# Designing an antibody Fv against the B chain of heat-labile enterotoxin IIA

The target is the B chain of Escherichia coli heat-labile enterotoxin IIA: QVYAGVSEHFRNICNQTTADIVAGVQLKKYIADVNTNTRGIYVVSNTGGVWYIPGGRDYPDNFLSGEIRKTAMAAILSDTKVNLCAKTSSSPNHIWAMELDRES

The starting Fv, with heavy (HC) and light (LC) chains each numbered sequentially: VH: QVQLVQSGAEVKKPGASVKVSCKASGYTSTYQKIHWVRQAPGQGLEWIGYINMYDGSTYYNQKFKNRVTMTRDTSTSTAYMELSRLRSEDTAVYYCARNDYSDSKGSPYSIIWGQGTTLTVSS VL: DIQMTQSPSSLSASVGDRVTITCKASQSVSYMPFDLLNWYQQKPGKAPKLLIYAASSLASGVPSRFSGSGSGTDFTLTISPVQAEDFATYYCQQDLTFPLTFGAGTKLELK

Structure prediction before any mutation:
Amino acid sequence: QVYAGVSEHFRNICNQTTADIVAGVQLKKYIADVNTNTRGIYVVSNTGGVWYIPGGRDYPDNFLSGEIRKTAMAAILSDTKVNLCAKTSSSPNHIWAMELDRES
Amino acid sequence: QVQLVQSGAEVKKPGASVKVSCKASGYTSTYQKIHWVRQAPGQGLEWIGYINMYDGSTYYNQKFKNRVTMTRDTSTSTAYMELSRLRSEDTAVYYCARNDYSDSKGSPYSIIWGQGTTLTVSS
Amino acid sequence: DIQMTQSPSSLSASVGDRVTITCKASQSVSYMPFDLLNWYQQKPGKAPKLLIYAASSLASGVPSRFSGSGSGTDFTLTISPVQAEDFATYYCQQDLTFPLTFGAGTKLELK
């Protein structure tokens, strides 16, 4: 049961980075902010945690970060949990990868 | 509060092996990496590698690759680091550490360190 | 591997002084636009304690007299005002990629 809900591929890609897996996150809010100093996409979990989805004009792979934003929106609208590969020692916490877990 | 409690000091001869344990108390997540870091007397900090408590996967600093093995026991929330073919330069304090975070933007990040395990390698 | 170079290796200061410690990375530690650079304090016989993460963010429970700045490859830890309990060794550490690497340390001695 320990590995239920987090795919082997997702574990493999995250383990090769300095980020950590945060499994089974319930996202409730999606914030799109265009203010100059705080611009970005943020998602908020059911416990009130705020996560930043990297992207925007200056982000190197902005197309791929757009897919993370789509995944987050789908999770919120379907009330489906996500697994995160997250850099929790960043400010704010950054989502480096996201896995939608339909079985949640 | 999460605490990391390590096994006691060890004295070993060159060529032997040592296995240090790191038990998480109050631990509520199995998805975190447990990192191992050492510090020789009067020297700086040196990262050895990590073990992922979730699936047991490891990543070793190349310097130690052929001499270090990390394992874990999920039922006791304990990580282990074994160093083999010991040399006098392996004399050091060995620490385990993990991230301590919240999914709330208002909660500052920190790191939980074990108390350290002193290893002395001498003839 | 990213090498971290700290300076100075040691310094002396009086209580109330402002001190700065620098750390230079051999290549950028930026995960744009953020810098993955930590600062630790270590007292003799104790485990390191995280002071600063992400170059400038205070860790839990750390007094505001500690601050971090810099970007890319060049970073600074500032202690102002220095207190008697700040006698310790300070390490920078990059948190971008494995292997994780530390600076050699800066020993702060109180006069």
């Amino acid at each position: 049961q320990v590995y239920a809900g987090v795919s082997e591929h997702f574990r493999n890609i995250c383990n090769q980075t300095t980020a950590d897996i945060v499994a089974g996150v319930q996202l409730k809010k999606y914030i799109a902010d265009v203010n100059t100093n705080t611009r970005g996409i943020y998602v908020v979990s059911n416990t009130g945690g705020v996560w930043y989805i990297p992207g925007g004009r200056d982000y190197p792979d902005n197309f791929l970060s757009g897919e993370i934003r789509k995944t987050a929106m789908a999770a919120i609208l379907s009330d489906t949990k996500v697994n995160l590969c997250a850099k929790t020692s960043s400010s704010p916490n950054h989502i480096w990868a996201m896995e939608l877990d339909r079985e949640s | 509060q999460v605490q990391l409690v390590q096994s006691g000091a060890e004295v070993k001869k060159p060529g032997a092996s040592v296995k240090v344990s790191c038990k998480a108390s109050g631990y509520t997540s199995t998805y975190q990496k447990i990192h191992w870091v050492r510090q020789a007397p009067g020297q700086g900090l040196e990262w050895i590698g990590y073990i992922n408590m979730y699936d047991g996967s490891t990543y070793y600093n190349q310097k130690f690759k052929n001499r270090v093995t990390m394992t874990r026991d999920t039922s006791t929330s304990t990580a282990y680091m074994e160093l083999s073919r010991l040399r006098s330069e392996d004399t050091a304090v060995y620490y385990c550490a993990r991230n301590d975070y919240s999914d709330s933007k208002g909660s500052p990040y920190s790191i939980i360190w074990g108390q350290g395990t002193t290893l002395t390698v001498s003839s | 591997d990213i090498q971290m170079t700290q300076s100075p290796s040691s310094l002396s200061a009086s209580v109330g002084d402002r001190v700065t410690i620098t750390c230079k990375a051999s290549q950028s530690v930026s995960y744009m636009p953020f810098d993955l650079l930590n600062w630790y304090q270590q007292k003799p016989g104790k485990a390191p304690k995280l002071l600063i993460y992400a170059a400038s963010s205070l860790a839990s429970g750390v007094p505001s007299r500690f601050s971090g700045s810099g970007s890319g490859t060049d970073f600074t830890l500032t202690i102002s005002p220095v207190q008697a309990e700040d006698f310790a060794t300070y390490y920078c550490q990059q948190d971008l990629t494995f292997p994780l690497t530390f600076g050699a340390g800066t020993k702060l001695e109180l006069k």

Every structure and binding outcome here comes from prediction, and none from measurement.

## LC CDR1 and the other binding loops

Q: LC Phe34 lies against target Pro92 and His94. Is changing phenylalanine 34 to asparagine predicted to weaken binding?

A: No, predicted binding is in fact stronger. Asn34 rests on target Ser90 and hydrogen-bonds to the Ser91 backbone, while LC Pro33 settles against target His94. In this setting, a small amide may suit the loop's exposed polar groups. This design becomes the parent, the best so far, on which substitutions are made until another improves on it.

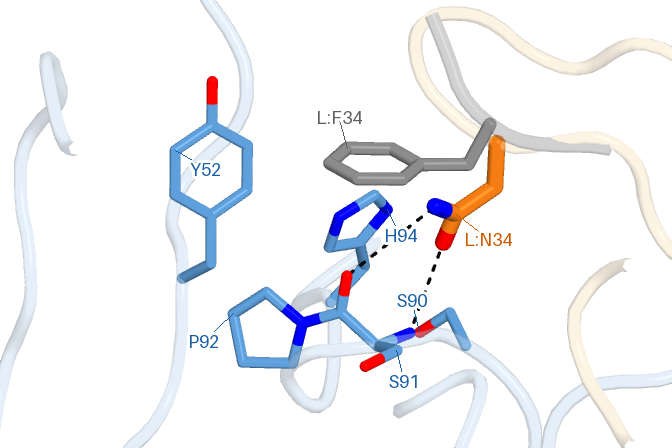
LC phenylalanine 34 (gray) to asparagine (orange), with target Ser90, Ser91, Pro92 and His94 in blue. Only one of the repeated predictions is pictured each time, with dashes for its possible hydrogen bonds; some don't hold up in repeat predictions, and the text doesn't count them.

Q: HC Tyr54 touches target Tyr3 and Arg11. Does changing tyrosine 54 to isoleucine give a better predicted binder than the parent?

A: No, a slightly poorer one, so the parent stays. Ile54 meets target Val2 and Tyr3 but leaves Arg11, and HC Ser57 loses its hydrogen bond to target Asn15. An aromatic face can lie along an arginine, and losing that pairing may explain the small cost.

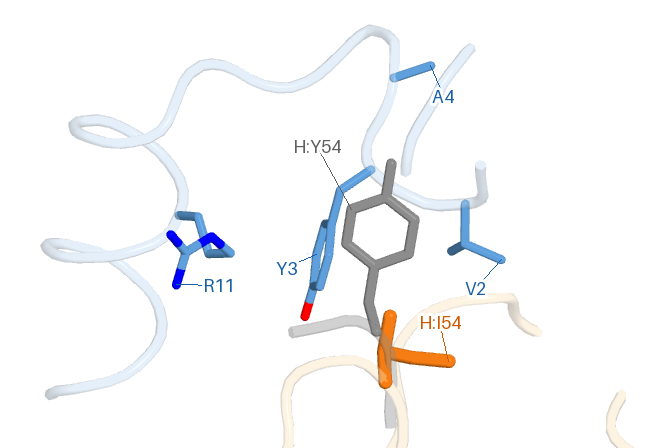
HC tyrosine 54 to isoleucine, near target Val2, Tyr3 and Arg11.

Q: HC Lys33 touches target Asn15, bonds to the Thr17 and Ala19 backbones and forms a salt bridge with Asp20. HC Ser107 has no lasting contact, and LC Met32 touches target Tyr59. Do HC lysine 33 to arginine, HC serine 107 to glutamine and LC methionine 32 to tyrosine together improve predicted binding?

A: Yes, slightly, and all are carried forward. Arg33 bonds to the backbone of target Cys14, Thr17 and Ala19, though without the salt bridge. Gln107 stays free, and Tyr32 grazes target Tyr52 and His94. Arginine's broad hydrogen-bonding head plausibly suits these backbone carbonyls, but its share of the gain is not isolated.

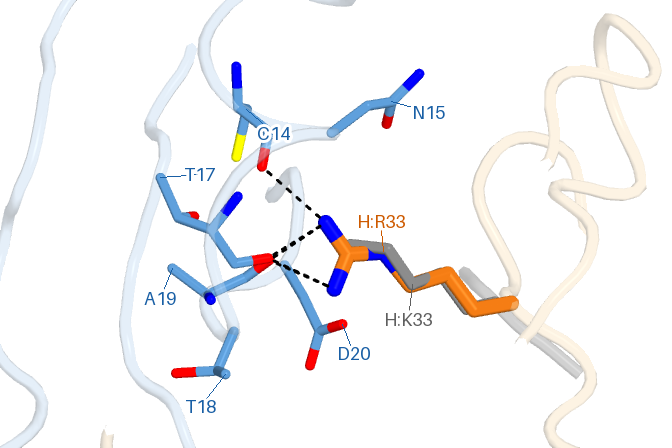
HC lysine 33 to arginine, with target Cys14, Thr17, Ala19 and Asp20.

Q: LC Tyr32 only brushes target Tyr52 and His94. Does changing tyrosine 32 to aspartate make a weaker predicted binder?

A: Not weaker, just equivalent, and tyrosine stays. Asp32 bonds to target His94 through its own backbone, which suggests that neither the ring nor the charge matters much here.

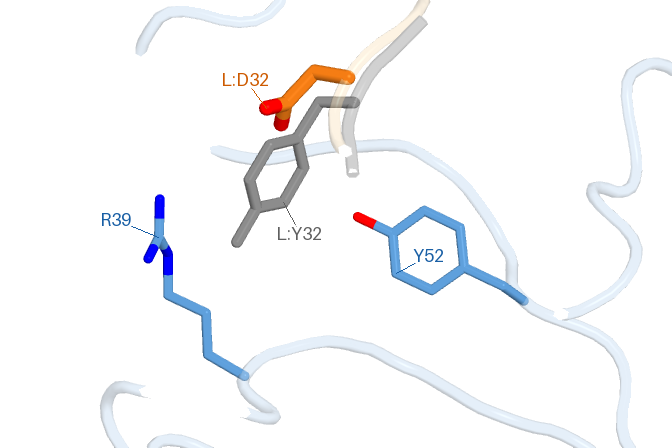
LC tyrosine 32 to aspartate, near target Arg39 and Tyr52.

Q: LC Tyr31 contacts target Pro54 and Trp96 and hydrogen-bonds to Tyr59. LC Ala54 touches target Ser90, and LC Phe98 covers target Gln16 to Thr18. With tyrosine 31 to histidine, alanine 54 to methionine and phenylalanine 98 to tyrosine, is the design expected to bind better?

A: No, it is a poorer predicted binder and is set aside. Met54 and Tyr98 keep the same partners. His31 still touches target Tyr59 and Trp96 but loses Pro54 and the hydrogen bond, and bonds to target Ser89 and Ser91 disappear elsewhere. The smaller ring may reach less well, though any of the substitutions could be responsible.

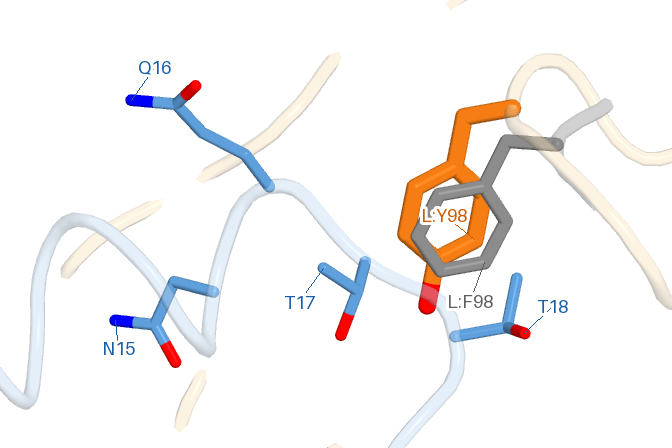
LC phenylalanine 98 to tyrosine, beside target Gln16, Thr17 and Thr18.

Q: LC Asn34 now touches target Ser90, Ser91 and His94 and bonds to the Ser91 backbone. Does reverting asparagine 34 to phenylalanine improve modelled binding?

A: No, it is neither better nor worse, and asparagine stays. The ring gives up the hydrogen bond but spreads over target Tyr52, Ser91, Pro92 and His94. That wider packing may compensate, so asparagine's earlier advantage seems to depend on its surroundings.

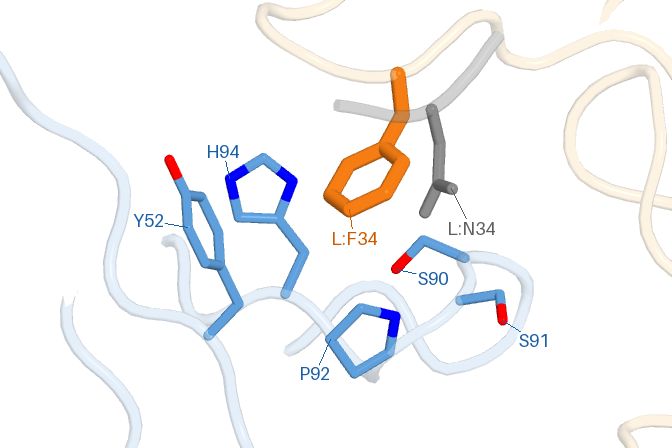
LC asparagine 34 to phenylalanine, with target Tyr52, Ser91, Pro92 and His94.

## Around target Asn15 and Lys87

Q: HC Arg33 bonds to the target backbone at Cys14, Thr17 and Ala19, HC Tyr50 does so at Asn15, and LC Asn34 at Ser91. Do HC arginine 33 to methionine, HC tyrosine 50 to glutamine and LC asparagine 34 to leucine weaken predicted binding?

A: Yes, they weaken it, and none is kept. Met33 only skims target Asn15 and Asp20, Gln50 skims Asn15 and Thr17, and Leu34 leans on Ser90 and His94. The old side chains' bonds to the target backbone are all gone. That is a likely cause, although this design cannot say which loss matters most.

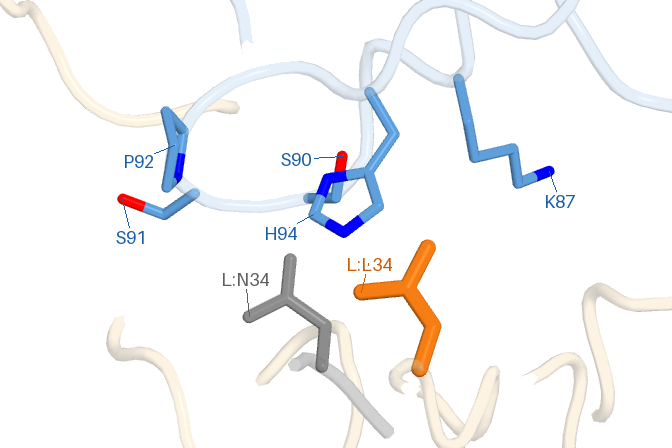
LC asparagine 34 to leucine, near target Ser90, Ser91 and His94.

Q: HC Tyr50 offers its hydroxyl to the backbone of target Asn15. Does tyrosine 50 to glutamine, on its own, give a better predicted binder than the parent?

A: No, they are on par, and the parent stays. Gln50 makes no stable contact, while HC Tyr31 picks up a bond to target Asn15. The Tyr50 bond looks dispensable, which points to HC 33, LC 34 or the combination as the source of the preceding loss.

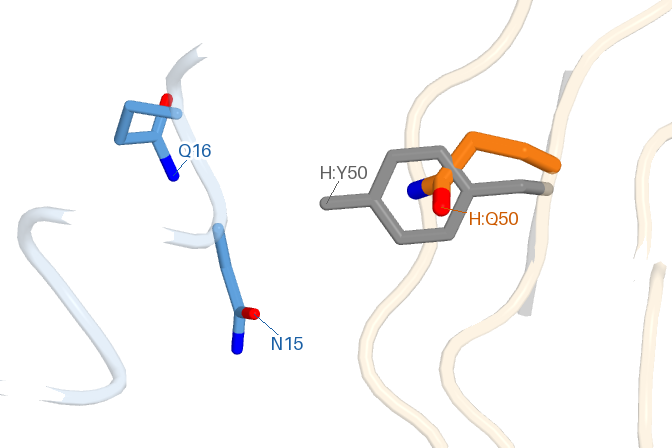
HC tyrosine 50 to glutamine, beside target Asn15 and Gln16.

Q: HC Tyr101, in CDR3, sits against target Val22, Trp51 and Thr88. Is tyrosine 101 to serine a predicted improvement?

A: No, computed binding hardly moves, and tyrosine stays. Ser101 falls out of contact, but HC Ser104 now touches target Trp51 and pairs backbone to backbone with Gly49 and Val50. The loop may make up for the missing ring by finding another hold.

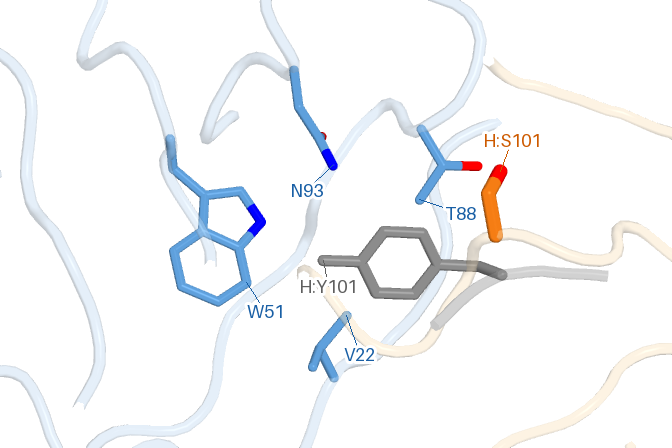
HC tyrosine 101 to serine, with target Val22, Trp51 and Thr88.

Q: LC Leu36 rests on target Lys87, Ser90 and Trp96. Is leucine 36 to tryptophan expected to weaken binding?

A: No, the prediction is equivalent, and the parent stands. Trp36 keeps those partners and adds target His94, but LC Asn34 loses its bond to target Ser91 and LC Tyr53 leaves target Ser89. The extra bulk seems to cost its neighbours about as much as it gains.

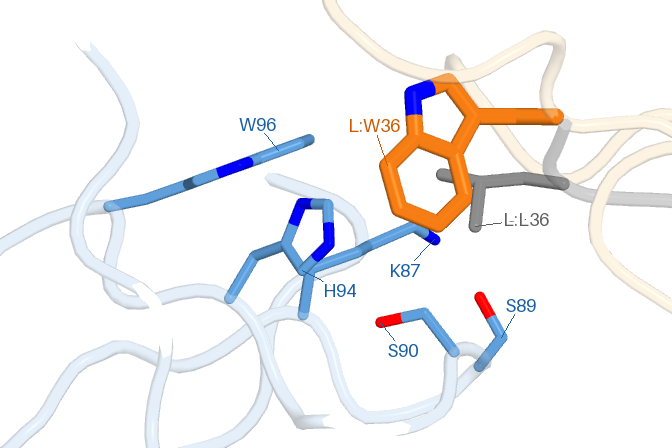
LC leucine 36 to tryptophan, among target Lys87, Ser90, His94 and Trp96.

Q: HC Arg33 reaches the backbone of target Cys14, Thr17 and Ala19. Does arginine 33 to histidine give a better modelled binder?

A: No, a poorer one, so arginine stays. His33 touches and hydrogen-bonds to target Asn15 but makes none of the backbone bonds. This lone substitution shows that the position matters, probably because a long donor reaches carbonyls at the end of the target's helix that a short ring cannot.

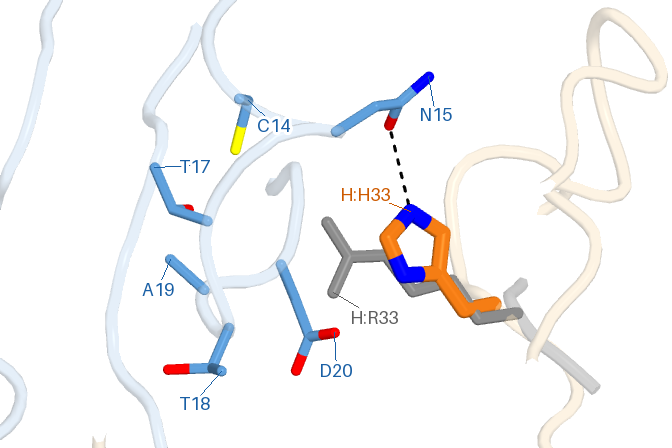
HC arginine 33 to histidine, with target Cys14, Asn15, Thr17 and Ala19.

Q: LC Leu96, in CDR3, bonds through its backbone to target Thr18. Does leucine 96 to asparagine improve predicted binding?

A: No, it is neither better nor worse, and leucine remains. Asn96 makes the same bond. A contact made by the main chain can survive a change of side chain, which likely explains the tolerance.

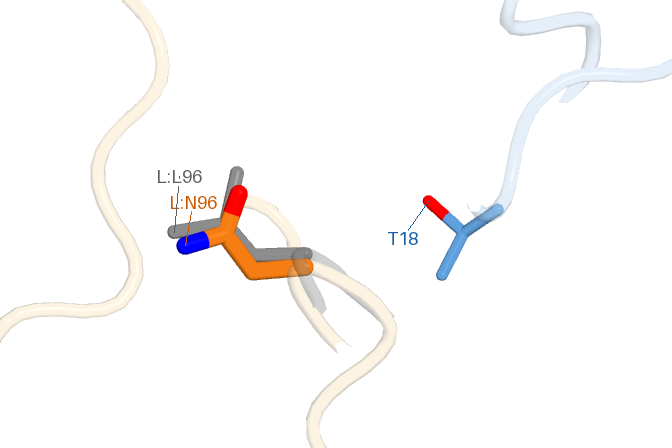
LC leucine 96 to asparagine, beside target Thr18.

## The rim of the interface and HC CDR3

Q: LC Tyr32 has only glancing contact with target Tyr52 and His94. Does tyrosine 32 to valine weaken computed binding?

A: Not weaker, just about equal, and the parent is unchanged. Val32 grazes the same residues. Aromatic, acidic and branched side chains all fare alike in this parent, presumably because the position is so loosely engaged.

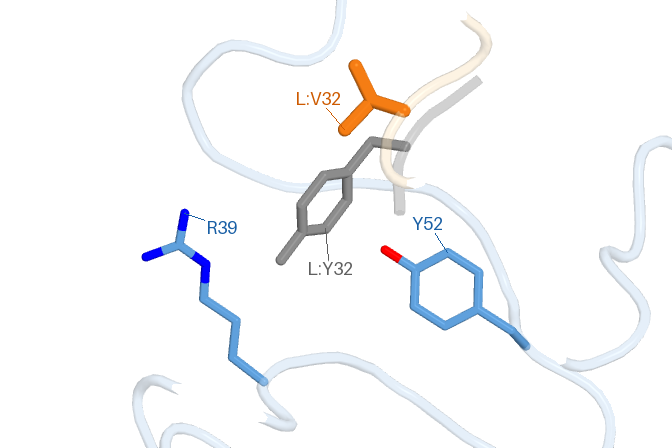
LC tyrosine 32 to valine, near target Arg39 and Tyr52.

Q: HC Lys105 just reaches target Thr47 and Gly48. Is the lysine 105 to threonine design a better predicted binder than the parent?

A: No, the two are level, and lysine stays. Thr105 has no persistent contact, so lysine's charge and light touch appear to add little. New contacts from HC Tyr31 and Gly56 to target Val2 and Tyr3 bring no net gain.

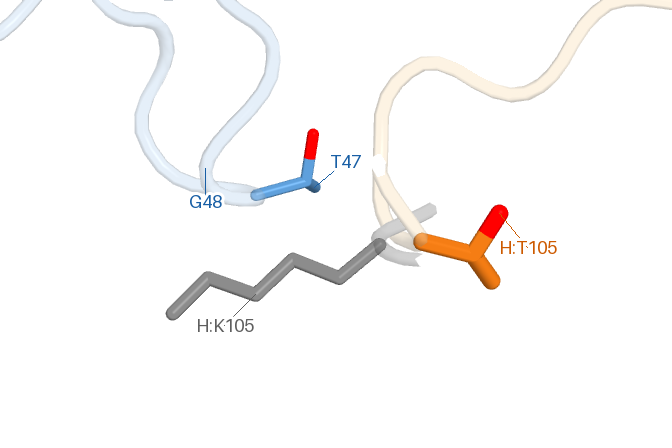
HC lysine 105 to threonine, near target Thr47 and Gly48.

Q: HC Thr30 has no regular partner, HC Tyr50 bonds to the backbone of target Asn15, and HC Tyr54 touches target Tyr3. Do threonine 30 to leucine, tyrosine 50 to glutamine and tyrosine 54 to isoleucine improve predicted binding?

A: No, it is much the same, and none is kept. Leu30 and Gln50 find no steady hold, while Ile54 meets target Val2 and Tyr3. HC Asn99 loses its bond to target Asp20, and HC Gln32 gains one to the backbone of target Ile21. In this parent Tyr54 already lacks its contact with target Arg11, so replacing it may cost less than before.

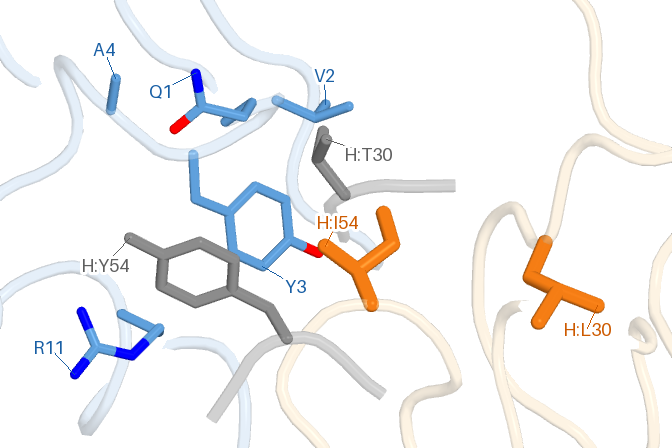
HC tyrosine 54 to isoleucine and threonine 30 to leucine, with target Val2, Tyr3 and Arg11.

Q: LC Pro33 lies against target Tyr52 and His94. Does proline 33 to glycine make a weaker predicted binder?

A: On the contrary, a stronger one, and it becomes the parent. Gly33 has no lasting contact itself, but neighbouring LC Tyr32 now rests on target Pro54. Proline restricts the backbone and glycine frees it, so the loop may settle more comfortably. The contacts alone do not fully explain the gain.

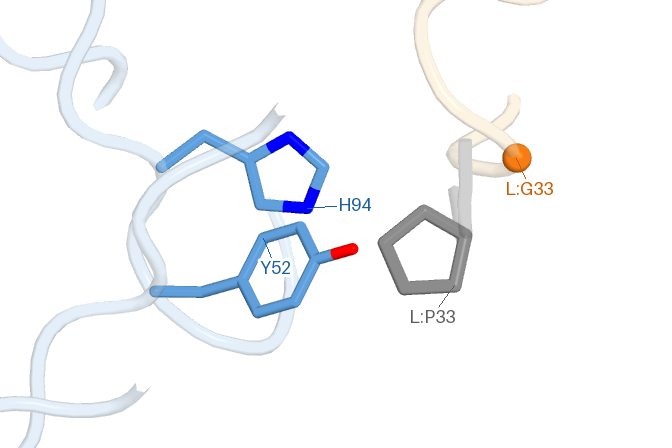
LC proline 33 to glycine, beside target Tyr52 and His94.

Q: HC Lys105 now sits against target Gly48. Is the lysine 105 to proline design expected to bind better than the parent?

A: Yes, it is predicted to be slightly better, and proline is carried forward. Pro105 touches the same target Gly48, so the contacts offer no explanation. Since threonine here was neutral, stiffening of the loop seems a likelier reason than removal of the charge.

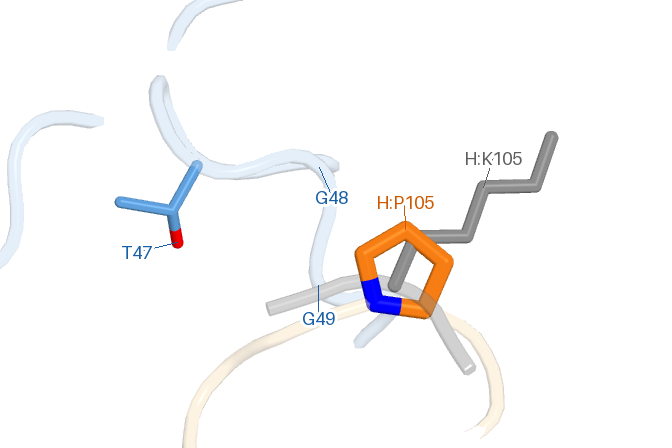
HC lysine 105 to proline, with target Thr47, Gly48 and Gly49.

Q: HC Thr30 still has no firm contact with the target. Does threonine 30 to methionine improve modelled binding?

A: No, it neither rises nor falls, and threonine stays. Met30 brushes target Tyr3 as HC Tyr54 leaves it, and HC Tyr31 gains a bond to the backbone of target Ala4. Like leucine before it, methionine seems to find little to bury itself against.

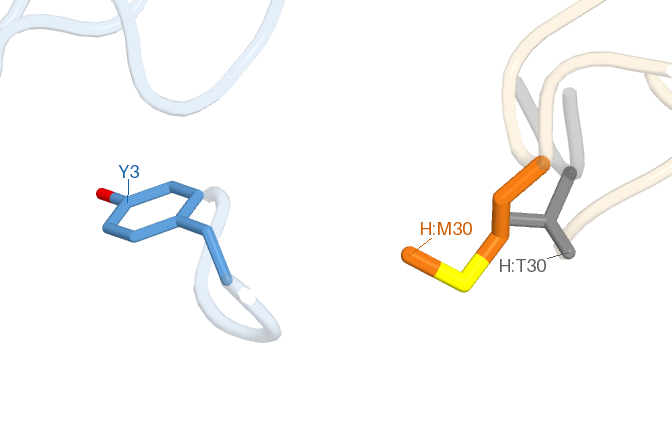
HC threonine 30 to methionine, near target Tyr3.

Q: HC Tyr101 contacts target Val22, Trp51 and Thr88, HC Ser104 grazes target Thr47, and LC Leu36 touches target Lys87 and Trp96. Do HC tyrosine 101 to phenylalanine, HC serine 104 to glycine and LC leucine 36 to glutamate weaken predicted binding?

A: No, they strengthen it, and all are kept. Phe101 retains target Trp51 and Thr88, and Gly104 skims target Thr47 to Gly49. Glu36 forms a salt bridge with target Lys87 and a hydrogen bond to Ser90. HC Gln107 also reaches target Gly49 and bonds to the Val50 backbone. Charge pairing and a more pliable CDR3 are both plausible reasons, but their effects cannot be separated.

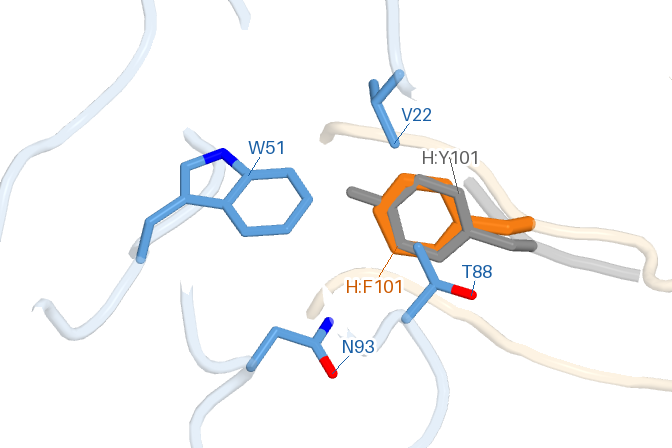
HC tyrosine 101 to phenylalanine, with target Val22, Trp51 and Thr88.

## The whole interface

That design is the best overall, and is predicted to bind far better than the starting Fv. It carries HC Arg33, Phe101, Gly104, Pro105 and Gln107, with LC Tyr32, Gly33, Asn34 and Glu36.

Its sequence: VH: QVQLVQSGAEVKKPGASVKVSCKASGYTSTYQRIHWVRQAPGQGLEWIGYINMYDGSTYYNQKFKNRVTMTRDTSTSTAYMELSRLRSEDTAVYYCARNDFSDGPGQPYSIIWGQGTTLTVSS VL: DIQMTQSPSSLSASVGDRVTITCKASQSVSYYGNDELNWYQQKPGKAPKLLIYAASSLASGVPSRFSGSGSGTDFTLTISPVQAEDFATYYCQQDLTFPLTFGAGTKLELK

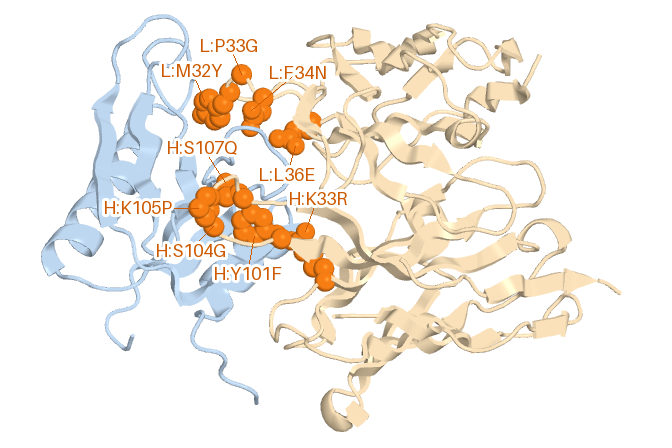
The final complex, with the target in pale blue, the binder in pale orange and the side chains that differ from the start as orange spheres.

The predictions favor a long, positively charged hydrogen-bond donor at HC 33, where arginine engages the target backbone at Cys14, Thr17 and Ala19 and, in the final complex, pairs with Asp20. The best design also sets acids, LC Glu36 and Asp95, against target Lys87. Around these polar contacts, aromatic rings cover the surface: HC Phe101 on target Trp51, LC Tyr31 on target Trp96 and LC Phe98 on target Gln16 to Thr18. HC Asp55 pairs with target Arg11 and HC Asp103 bonds to target Ser45 and Trp51, though neither they nor LC Asp95 are tested by substitution.

Loop shape appears to matter too. The predictions favor glycine at LC 33 and, slightly, proline at HC 105, while asparagine at LC 34 helps in one setting and only ties with phenylalanine in another. They argue against histidine at HC 33, against removing several bonds to the target backbone at once, against the combined changes at LC 31, 54 and 98 and, mildly, against isoleucine alone at HC 54. Added bulk at HC 30 or LC 36 brings no predicted gain.